A binder for this site has to fit against a surface where aromatic and greasy side chains, spread over helices and loops, lie close to charged groups on strands. The chemical problem is to cover the greasy parts without stranding a charge away from water. The target is a probable transcriptional regulator from Flavobacterium, possibly just one domain of it, and the binder is a 79-residue minibinder. Every structure and every effect on binding described here is predicted by computation, not measured.

Target sequence: MNPTLKTFPTTKFVGKNLSFSYADYRAFELWSSFMPRRKEIENAIGTNLYNIQVNPENYDFQPNTLFVKWAAVEVSSFANIPNDMETLEIESGLYAVFQYKGDQQGVAAFFKSIYMEWLPSSGYELENRPQFEILGEKYKNNDPNSEEEIWIPVKHKL

Starting binder: MSSRELRSFLLEVIALRIISSFLERNGGNFDKVFEKIAGLLDDRSRRRARRTFRRLKRNGASSSEIVEYFRSILVEVLR

The predicted pose of the binder on its target:
Amino acid sequence: MNPTLKTFPTTKFVGKNLSFSYADYRAFELWSSFMPRRKEIENAIGTNLYNIQVNPENYDFQPNTLFVKWAAVEVSSFANIPNDMETLEIESGLYAVFQYKGDQQGVAAFFKSIYMEWLPSSGYELENRPQFEILGEKYKNNDPNSEEEIWIPVKHKL
Amino acid sequence: MSSRELRSFLLEVIALRIISSFLERNGGNFDKVFEKIAGLLDDRSRRRARRTFRRLKRNGASSSEIVEYFRSILVEVLR
């Protein structure tokens, strides 16, 4: 499994967010509130959906620790933000980009190949910056033909 | 951090990443997530894990305790 290394440019987003934890996982609530309203966003660039996770400083990877999840779209400007939506700007940075095709059955092998096989010998290490998935027109929930991009924030090892 | 310490840390992080992916794809339903995790086990281990999961639920285990249990299974599978 070999990623593409890309610099993600400074990018503007509009969407909804919710703070929760792995022990109280509320992504369905978030996406259910966002999807009916996504077309209200006037300055959207393209049709991709972004599933973004922003971890707290010194994130400890414990089940009860809160992080912020976003359901969002890329925008050209922050003009005319819909009621009860918020803005996010992700600063430019290096990402390892992986293409995932499949349903949930392949997920464990996919992440094992990234984190246990590729990452340790890659010359890169994880960085605490927003991580996200890009869900395009080929994304289908629990479908073996579903496709999505997985963007993992990295930096060069010194 | 030694290579062994880094590997152990990554196993814990990856397990949570897998759990979150299953939670997203299954509407946050722990029963469905358990079945995906159990599908990675051999028959004997799967039967043991199912008994333990049912016991945790009967005994009122918190969501955090259940997620930690899921993580422990995945760490062993990925090891």
């Amino acid at each position: 499994m070999n990623p593409t290394l890309k610099t993600f440019p400074t990018t503007k987003f509009v969407g909804k967010n919710l703070s929760f934890s792995y022990a109280d996982y509320r992504a369905f609530e978030l996406w259910s509130s966002f999807m009916p309203r996504r077309k209200e966003i006037e300055n959207a660039i393209g049709t991709n959906l972004y599933n973004i996770q922003v971890n707290p400083e010194n994130y400890d990877f414990q089940p009860n620790t809160l992080f912020v999840k976003w359901a969002a779209v890329e925008v050209s400007s922050f003009a005319n933000i819909p009621n009860d939506m918020e803005t996010l700007e992700i600063e430019s940075g290096l990402y390892a980009v992986f293409q995932y095709k499949g349903d949930q059955q392949g997920v464990a092998a996919f992440f094992k190949s990234i984190y246990m096989e590729w990452l340790p010998s890659s010359g890169y290490e994880l960085e605490n910056r927003p991580q996200f998935e890009i869900l395009g027109e080929k994304y289908k929930n629990n479908d073996p033909n579903s496709e999505e991009e997985i963007w993992i924030p990295v930096k060069h090892k010194l | 951090m030694s290579s062994r310490e880094l590997r152990s840390f990554l196993l814990e992080v990856i397990a949570l990443r897998i759990i979150s992916s299953f939670l997203e794809r299954n509407g946050g339903n722990f029963d469905k997530v358990f079945e995906k995790i159990a599908g990675l086990l051999d028959d004997r281990s799967r039967r043991r894990a199912r008994r333990t999961f049912r016991r945790l639920k009967r005994n009122g285990a918190s969501s955090s305790e259940i997620v930690e249990y899921f993580r422990s299974i995945l760490v062993e599978v990925l090891r």

Each round edits the best design so far and is compared with it. Edited residues always belong to the binder.

Q: Glu68, in the binder's helix 4, rests against the target's loop residue Pro63. What does p.Glu68Gly do?

A: It is expected to reduce affinity sharply and is dropped. Gly68 makes no lasting contact, although binder Arg71 now reaches Pro63. Glycine probably costs both the side-chain contact and some helix stability.

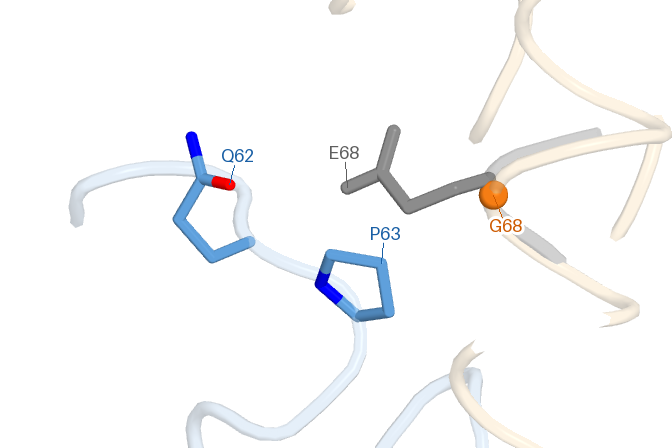
p.Glu68Gly near target Gln62 and Pro63, with the old side chain gray, the new one orange and target residues blue. The close-ups each come from a single predicted structure, whose polar contacts are dashed; the discussion ignores those that don't recur across predictions.

Q: In helix 1, binder Leu10 grazes the target around Tyr115 and Met116, and Val13 meets target Phe61. How do p.Leu10Ile and p.Val13Ile fare together?

A: The variant is a much poorer predicted binder and is set aside. Ile10 lies against Tyr115 and Ile13 still meets Phe61, so the contacts do not explain the loss.

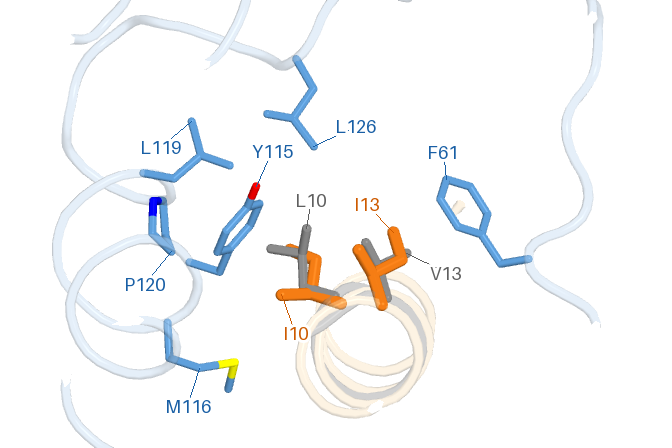
p.Leu10Ile and p.Val13Ile with target Phe61, Tyr115 and Met116.

Q: Binder Arg17, in helix 1, leans on target Phe111 and forms a salt bridge with Glu133, while Ser64, in helix 4, hydrogen-bonds to target Asn64. What follows from p.Arg17Asn with p.Ser64Gln?

A: The pair is expected to hurt badly and is not kept. Asn17 still touches Phe111, and Gln64 lies against target Ala23 and Asn64, but the salt bridge and the old hydrogen bond are gone. Losing the charge pair is a plausible cause, though neither edit is tested alone.

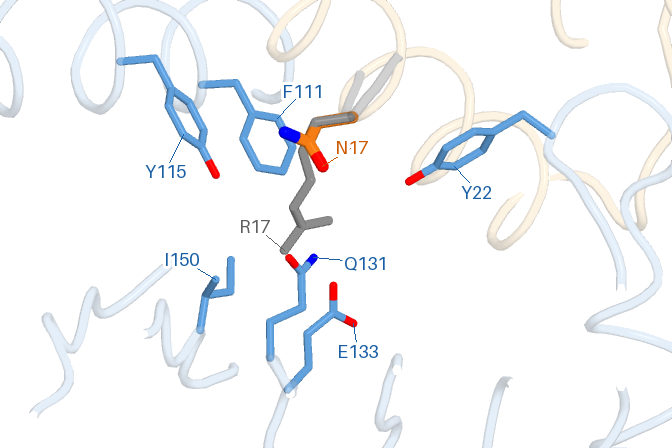
p.Arg17Asn with target Phe111, Tyr115 and Glu133.

Q: Binder Leu23, in helix 1, sits against target Tyr25, and Leu78, in helix 4, against target Lys112. What about p.Leu23Gln with p.Leu78Phe?

A: This is a better predicted binder and becomes the best design so far. Gln23 keeps the Tyr25 contact and adds a hydrogen bond to the backbone of target Tyr22. Phe78 spans target Ala108 and Lys112. An amide may suit the loop's available backbone, and a ring may cover more of the helix, but the credit cannot be divided.

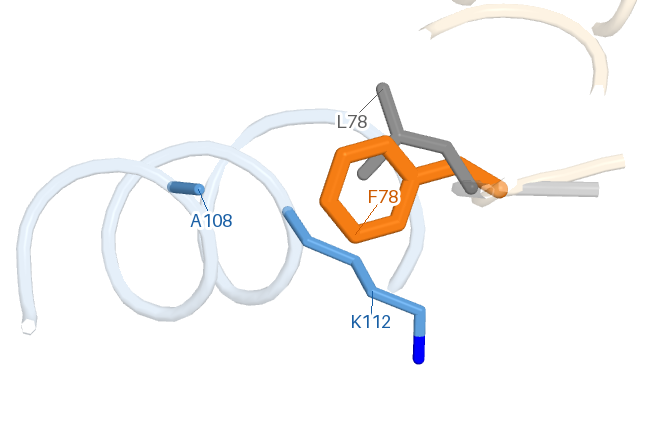
p.Leu78Phe with target Ala108 and Lys112.

Q: In helix 4, binder Ser64 hydrogen-bonds to target Asn64, and Val67 touches target Tyr22 and Pro63. How does the design respond to p.Ser64Ala and p.Val67Ile?

A: Together they are expected to enhance affinity, and both are carried forward. Ala64 only brushes the target, so that hydrogen bond appears dispensable. Ile67 keeps the same partners. It may fill the space between their rings more fully, or alanine may steady the helix.

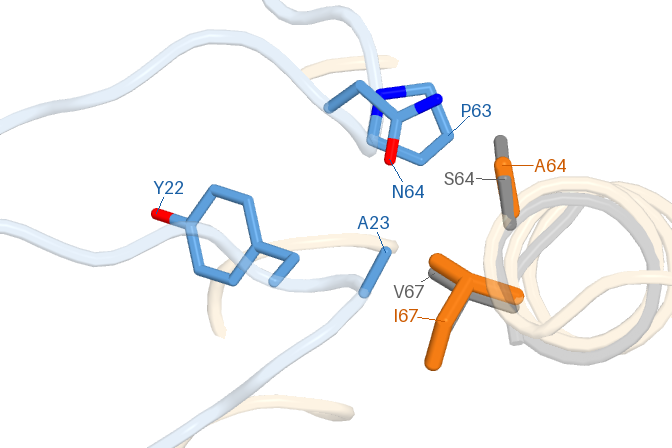
p.Val67Ile and p.Ser64Ala with target Tyr22, Pro63 and Asn64.

Q: Binder Leu10 now rests on target Tyr115 and Met116, and Ile18, also in helix 1, on target Ala108 and Phe111. What comes of p.Leu10Met with p.Ile18Leu?

A: The result is a far poorer predicted binder, and it is discarded. The binder docks differently, with Met10 on Tyr115 and Leu18 over at target Gln105. Both replacements are greasy, which suggests that shape also matters along this target helix.

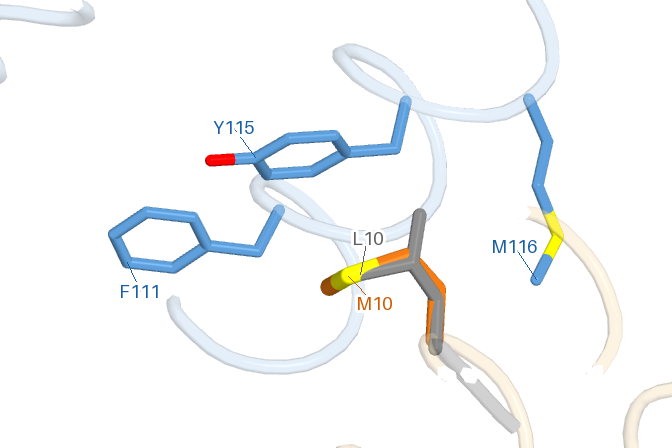
p.Leu10Met near target Tyr115 and Met116, with the old binder overlaid on the new pose.

Q: Binder Leu16, in helix 1, touches target Tyr22 and Phe61, while Gln23 engages the Tyr22 backbone and Tyr25. What is the effect of p.Leu16Phe with p.Gln23Gly?

A: A large drop in affinity is expected, and neither edit stays. The prediction finds no reliable placement for the binder, so new contacts cannot be read. Phenylalanine might crowd the target's rings, and glycine cannot supply the side-chain hydrogen bond.

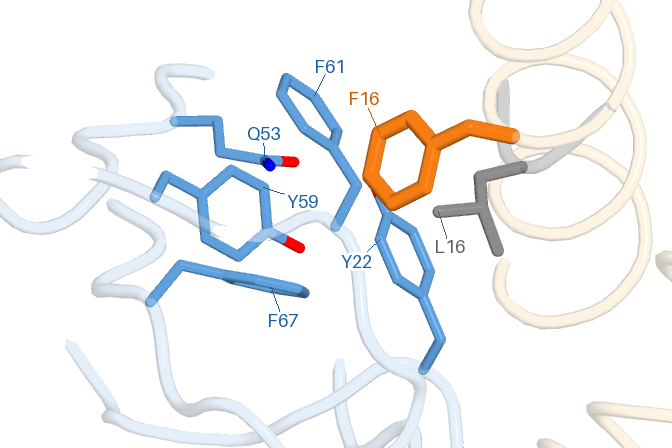
p.Leu16Phe overlaid on the earlier design's pose, near target Tyr22 and Phe61.

Q: Binder Arg25, in helix 1, lies along target Gln104 and forms a salt bridge with Glu148. What does p.Arg25Asn change?

A: It is expected to hurt a great deal and is rejected. Asn25 hydrogen-bonds to Gln104, but the salt bridge disappears, and binder Asn26 and Lys36 lose their own hold on Gln104. A short, neutral amide apparently cannot replace arginine's reach and charge.

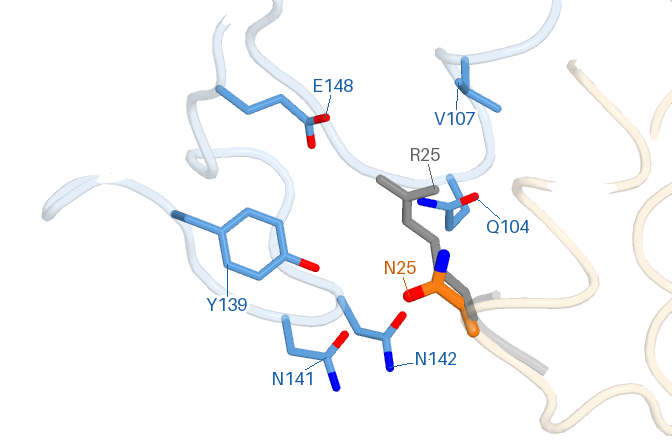
p.Arg25Asn with target Gln104 and Glu148.

Q: Binder Leu16 bridges target Tyr22 and Phe61. How does p.Leu16Ile compare?

A: It is a poorer predicted binder, so leucine stays. Ile16 keeps Tyr22 but loses Phe61. Isoleucine branches closer to the backbone, which probably makes it harder to touch both rings at once.

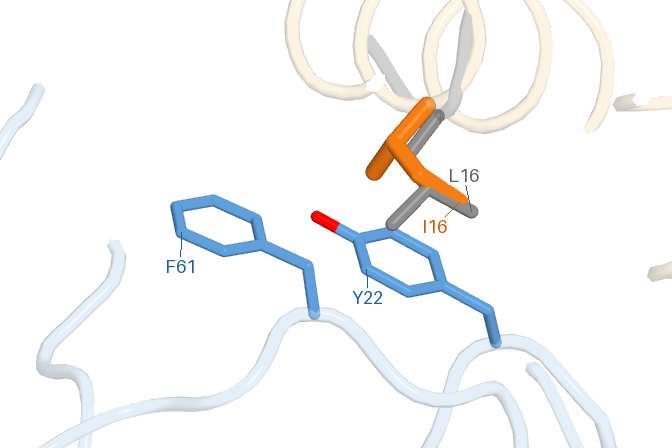
p.Leu16Ile with target Tyr22 and Phe61.

Q: Binder Leu10 covers part of target Tyr115 and Met116. What happens with p.Leu10Ala?

A: This edit is expected to reduce affinity greatly and is left behind. Ala10 has no persistent partner, its methyl group presumably being too short. Since the isoleucine and methionine variants also fare badly, albeit with second edits, leucine's shape may count as well as its size.

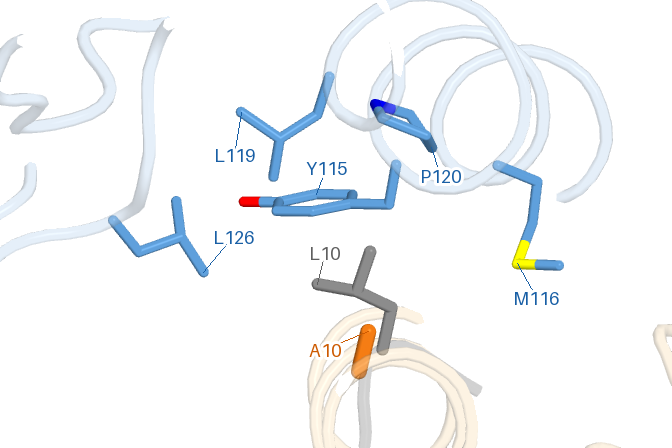
p.Leu10Ala with target Tyr115, Met116 and Leu119.

Q: Binder Arg17 contacts target Phe111 and Glu133, and Ile67 contacts target Tyr22 and Pro63. Where do p.Arg17Phe and p.Ile67Ser lead?

A: They give a much poorer predicted binder and are abandoned. No trustworthy binding arrangement emerges. One edit removes the charge facing Glu133 and the other puts a small polar group at a greasy contact, so either could be responsible.

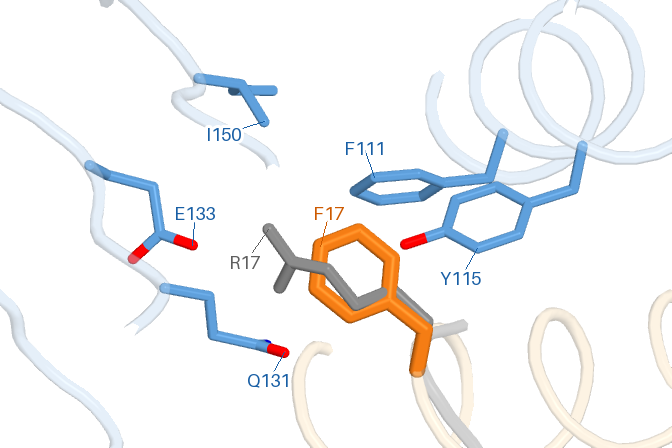
p.Arg17Phe overlaid on the earlier design's pose, near target Phe111 and Glu133.

Q: In helix 1, binder Val13 meets target Phe61, and Ile14 nestles among target Phe111, Lys112, Tyr115 and Met116. What do p.Val13Trp and p.Ile14Phe bring?

A: They are expected to hurt severely, and neither is retained. The binder's position on the target becomes uncertain. Adding large rings side by side may overfill a close-fitting part of the interface.

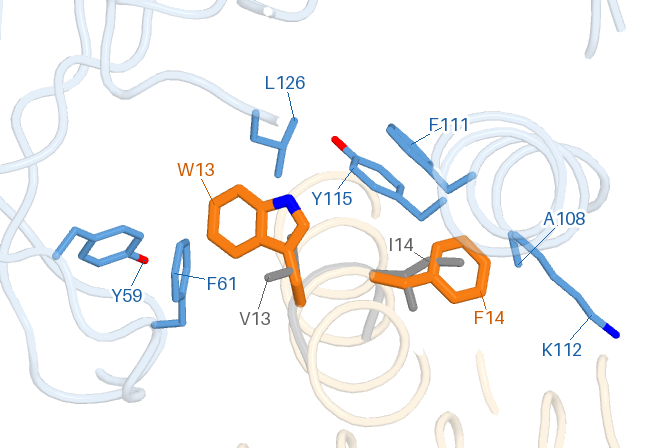
p.Ile14Phe and p.Val13Trp with target Phe61, Phe111 and Tyr115.

Q: Binder Ser20, in helix 1, sits against target Tyr22 and Tyr25. What does p.Ser20Gly do?

A: It is expected to help, and the variant becomes the best design so far. Gly20 scarcely reaches either tyrosine. Elsewhere, binder Arg17 gains a hydrogen bond to target Tyr115, while Ile14 loses target Met116. Removing the side chain may let the helix settle more comfortably. The new bond is not a sufficient explanation, since it also appears with p.Arg25Asn and p.Leu16Ile.

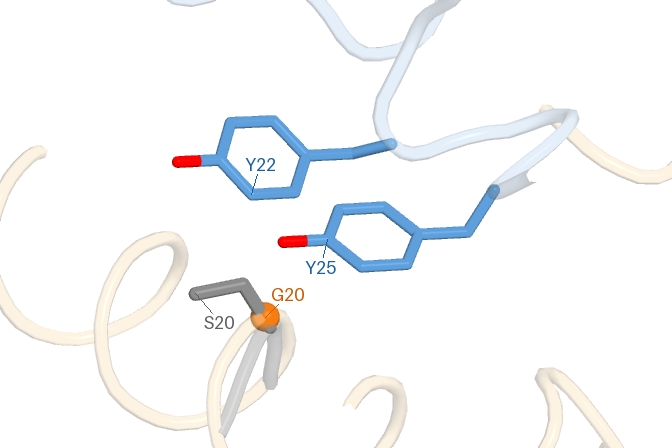
p.Ser20Gly with target Tyr22 and Tyr25.

Q: Binder Ile18 rests on target Ala108 and Phe111, and Ser63, in helix 4, on target Ala23. How do p.Ile18Val and p.Ser63Asp perform?

A: Predicted affinity is essentially unchanged, and the edits are not adopted. Both new residues keep the old partners, though binder Ser21 and Phe22 slip off target Val107. Valine shares isoleucine's branching near the backbone, which may preserve a fit that the leucine variant loses.

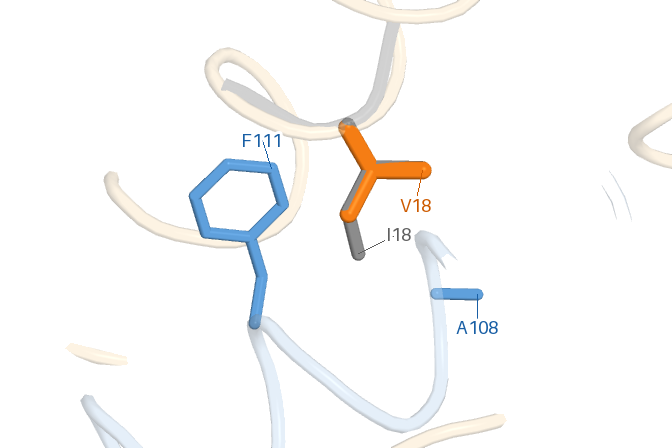
p.Ile18Val with target Ala108 and Phe111.

Q: Binder Arg17 now engages target Phe111, Tyr115 and Glu133, and Glu68 still meets target Pro63. What results from p.Arg17Lys with p.Glu68Ala?

A: The variant is a poorer predicted binder and goes no further. Lys17 lies against Phe111 and Tyr115 and hydrogen-bonds to target Gln131, but makes no salt bridge with Glu133. Ala68 only skims Pro63. Positive charge alone may not suffice at position 17, although shortening residue 68 could also explain the decline.

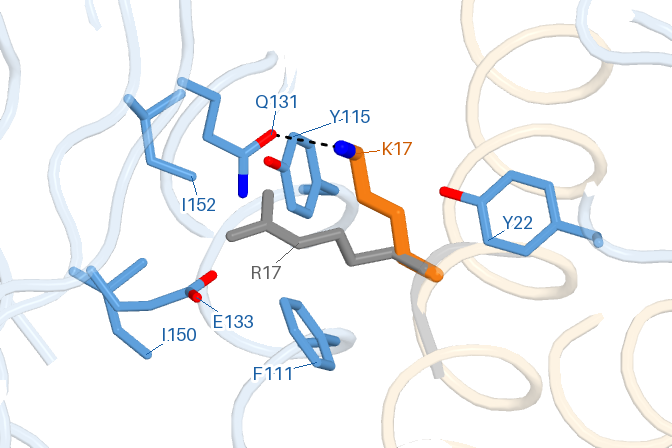
p.Arg17Lys with target Phe111, Tyr115, Gln131 and Glu133.

Q: Binder Phe9, in helix 1, touches target Phe61. What is the consequence of p.Phe9Lys?

A: It is expected to leave affinity about the same, and phenylalanine is retained. Lys9 finds no stable contact. The lost ring contact seems to contribute little, perhaps because binder Val13 and Leu16 also cover Phe61.

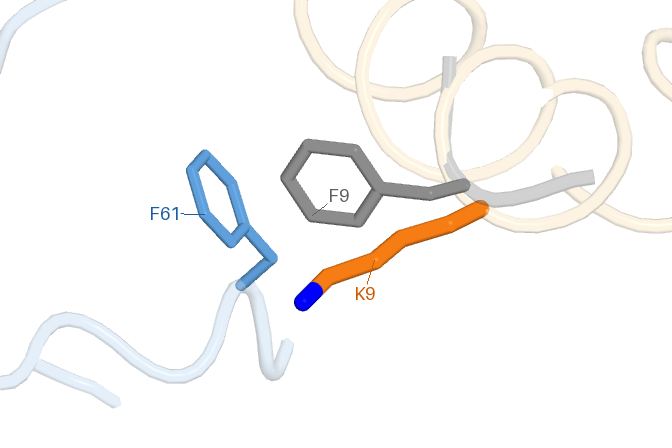
p.Phe9Lys with target Phe61.

Q: Binder Ile14 lies on target Phe111 and Tyr115, and Ile18 on target Ala108 and Phe111. How do p.Ile14Gln and p.Ile18Arg turn out?

A: They are expected to reduce affinity steeply and are not kept. The binder shifts to another pose, where Gln14 touches target Ala108 and Ala109 and hydrogen-bonds to Lys112, and Arg18 bonds to the backbone of target Gln105. Both leave Phe111, suggesting that these polar side chains suit the aromatic patch poorly.

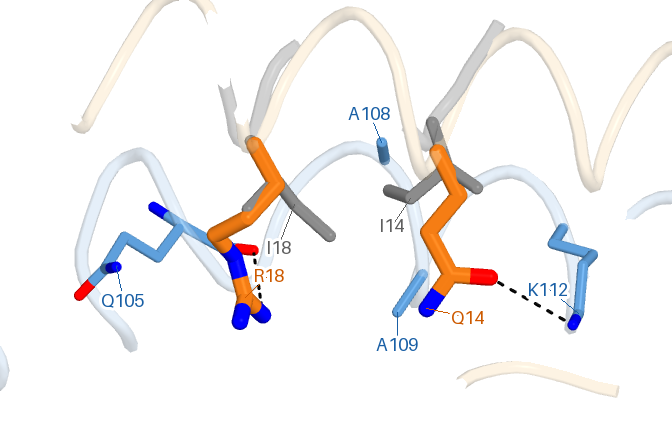
p.Ile14Gln and p.Ile18Arg near target Gln105, Ala108 and Lys112, with the old binder overlaid on the new pose.

The best design overall carries p.Ser20Gly, p.Leu23Gln, p.Ser64Ala, p.Val67Ile and p.Leu78Phe. It is a far better predicted binder than the starting design, and its interface is modelled with confidence.

Final binder: MSSRELRSFLLEVIALRIIGSFQERNGGNFDKVFEKIAGLLDDRSRRRARRTFRRLKRNGASSAEIIEYFRSILVEVFR

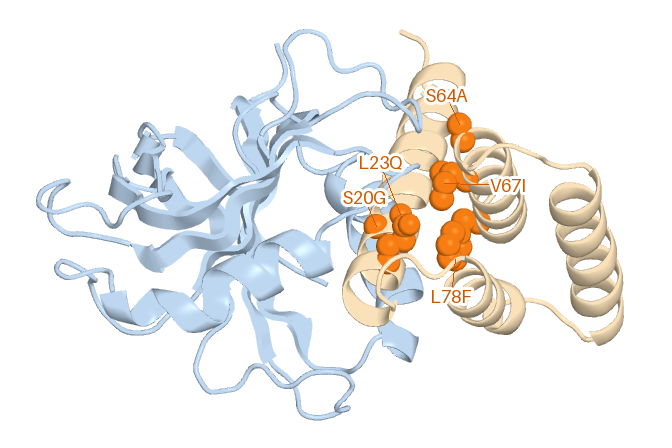
The whole final complex, with the target pale blue, the binder pale orange and side chains that differ from the start as orange spheres.

For this target, the predictions favor a first helix with closely fitted aliphatic side chains: binder Leu10 at target Tyr115, Ile14 and Ile18 around target Phe111, and Leu16 between target Tyr22 and Phe61. They favor arginine at binder positions 17 and 25, reaching target Glu133 and Glu148, and glycine at position 20, facing the target's tyrosine loop. In helix 4, Glu68 is preferred against target Pro63. Binder Gln23 with Phe78, and Ala64 with Ile67, are supported as pairs, while position 9 appears tolerant, as does valine at 18 combined with aspartate at 63.

The predictions argue against trimming binder Leu10 to alanine or Glu68 to glycine, changing the branching at Leu16, or giving up either arginine's salt bridge. On the evidence of paired edits, they also disfavor large rings at positions 13 and 14 and polar side chains at 14 and 18.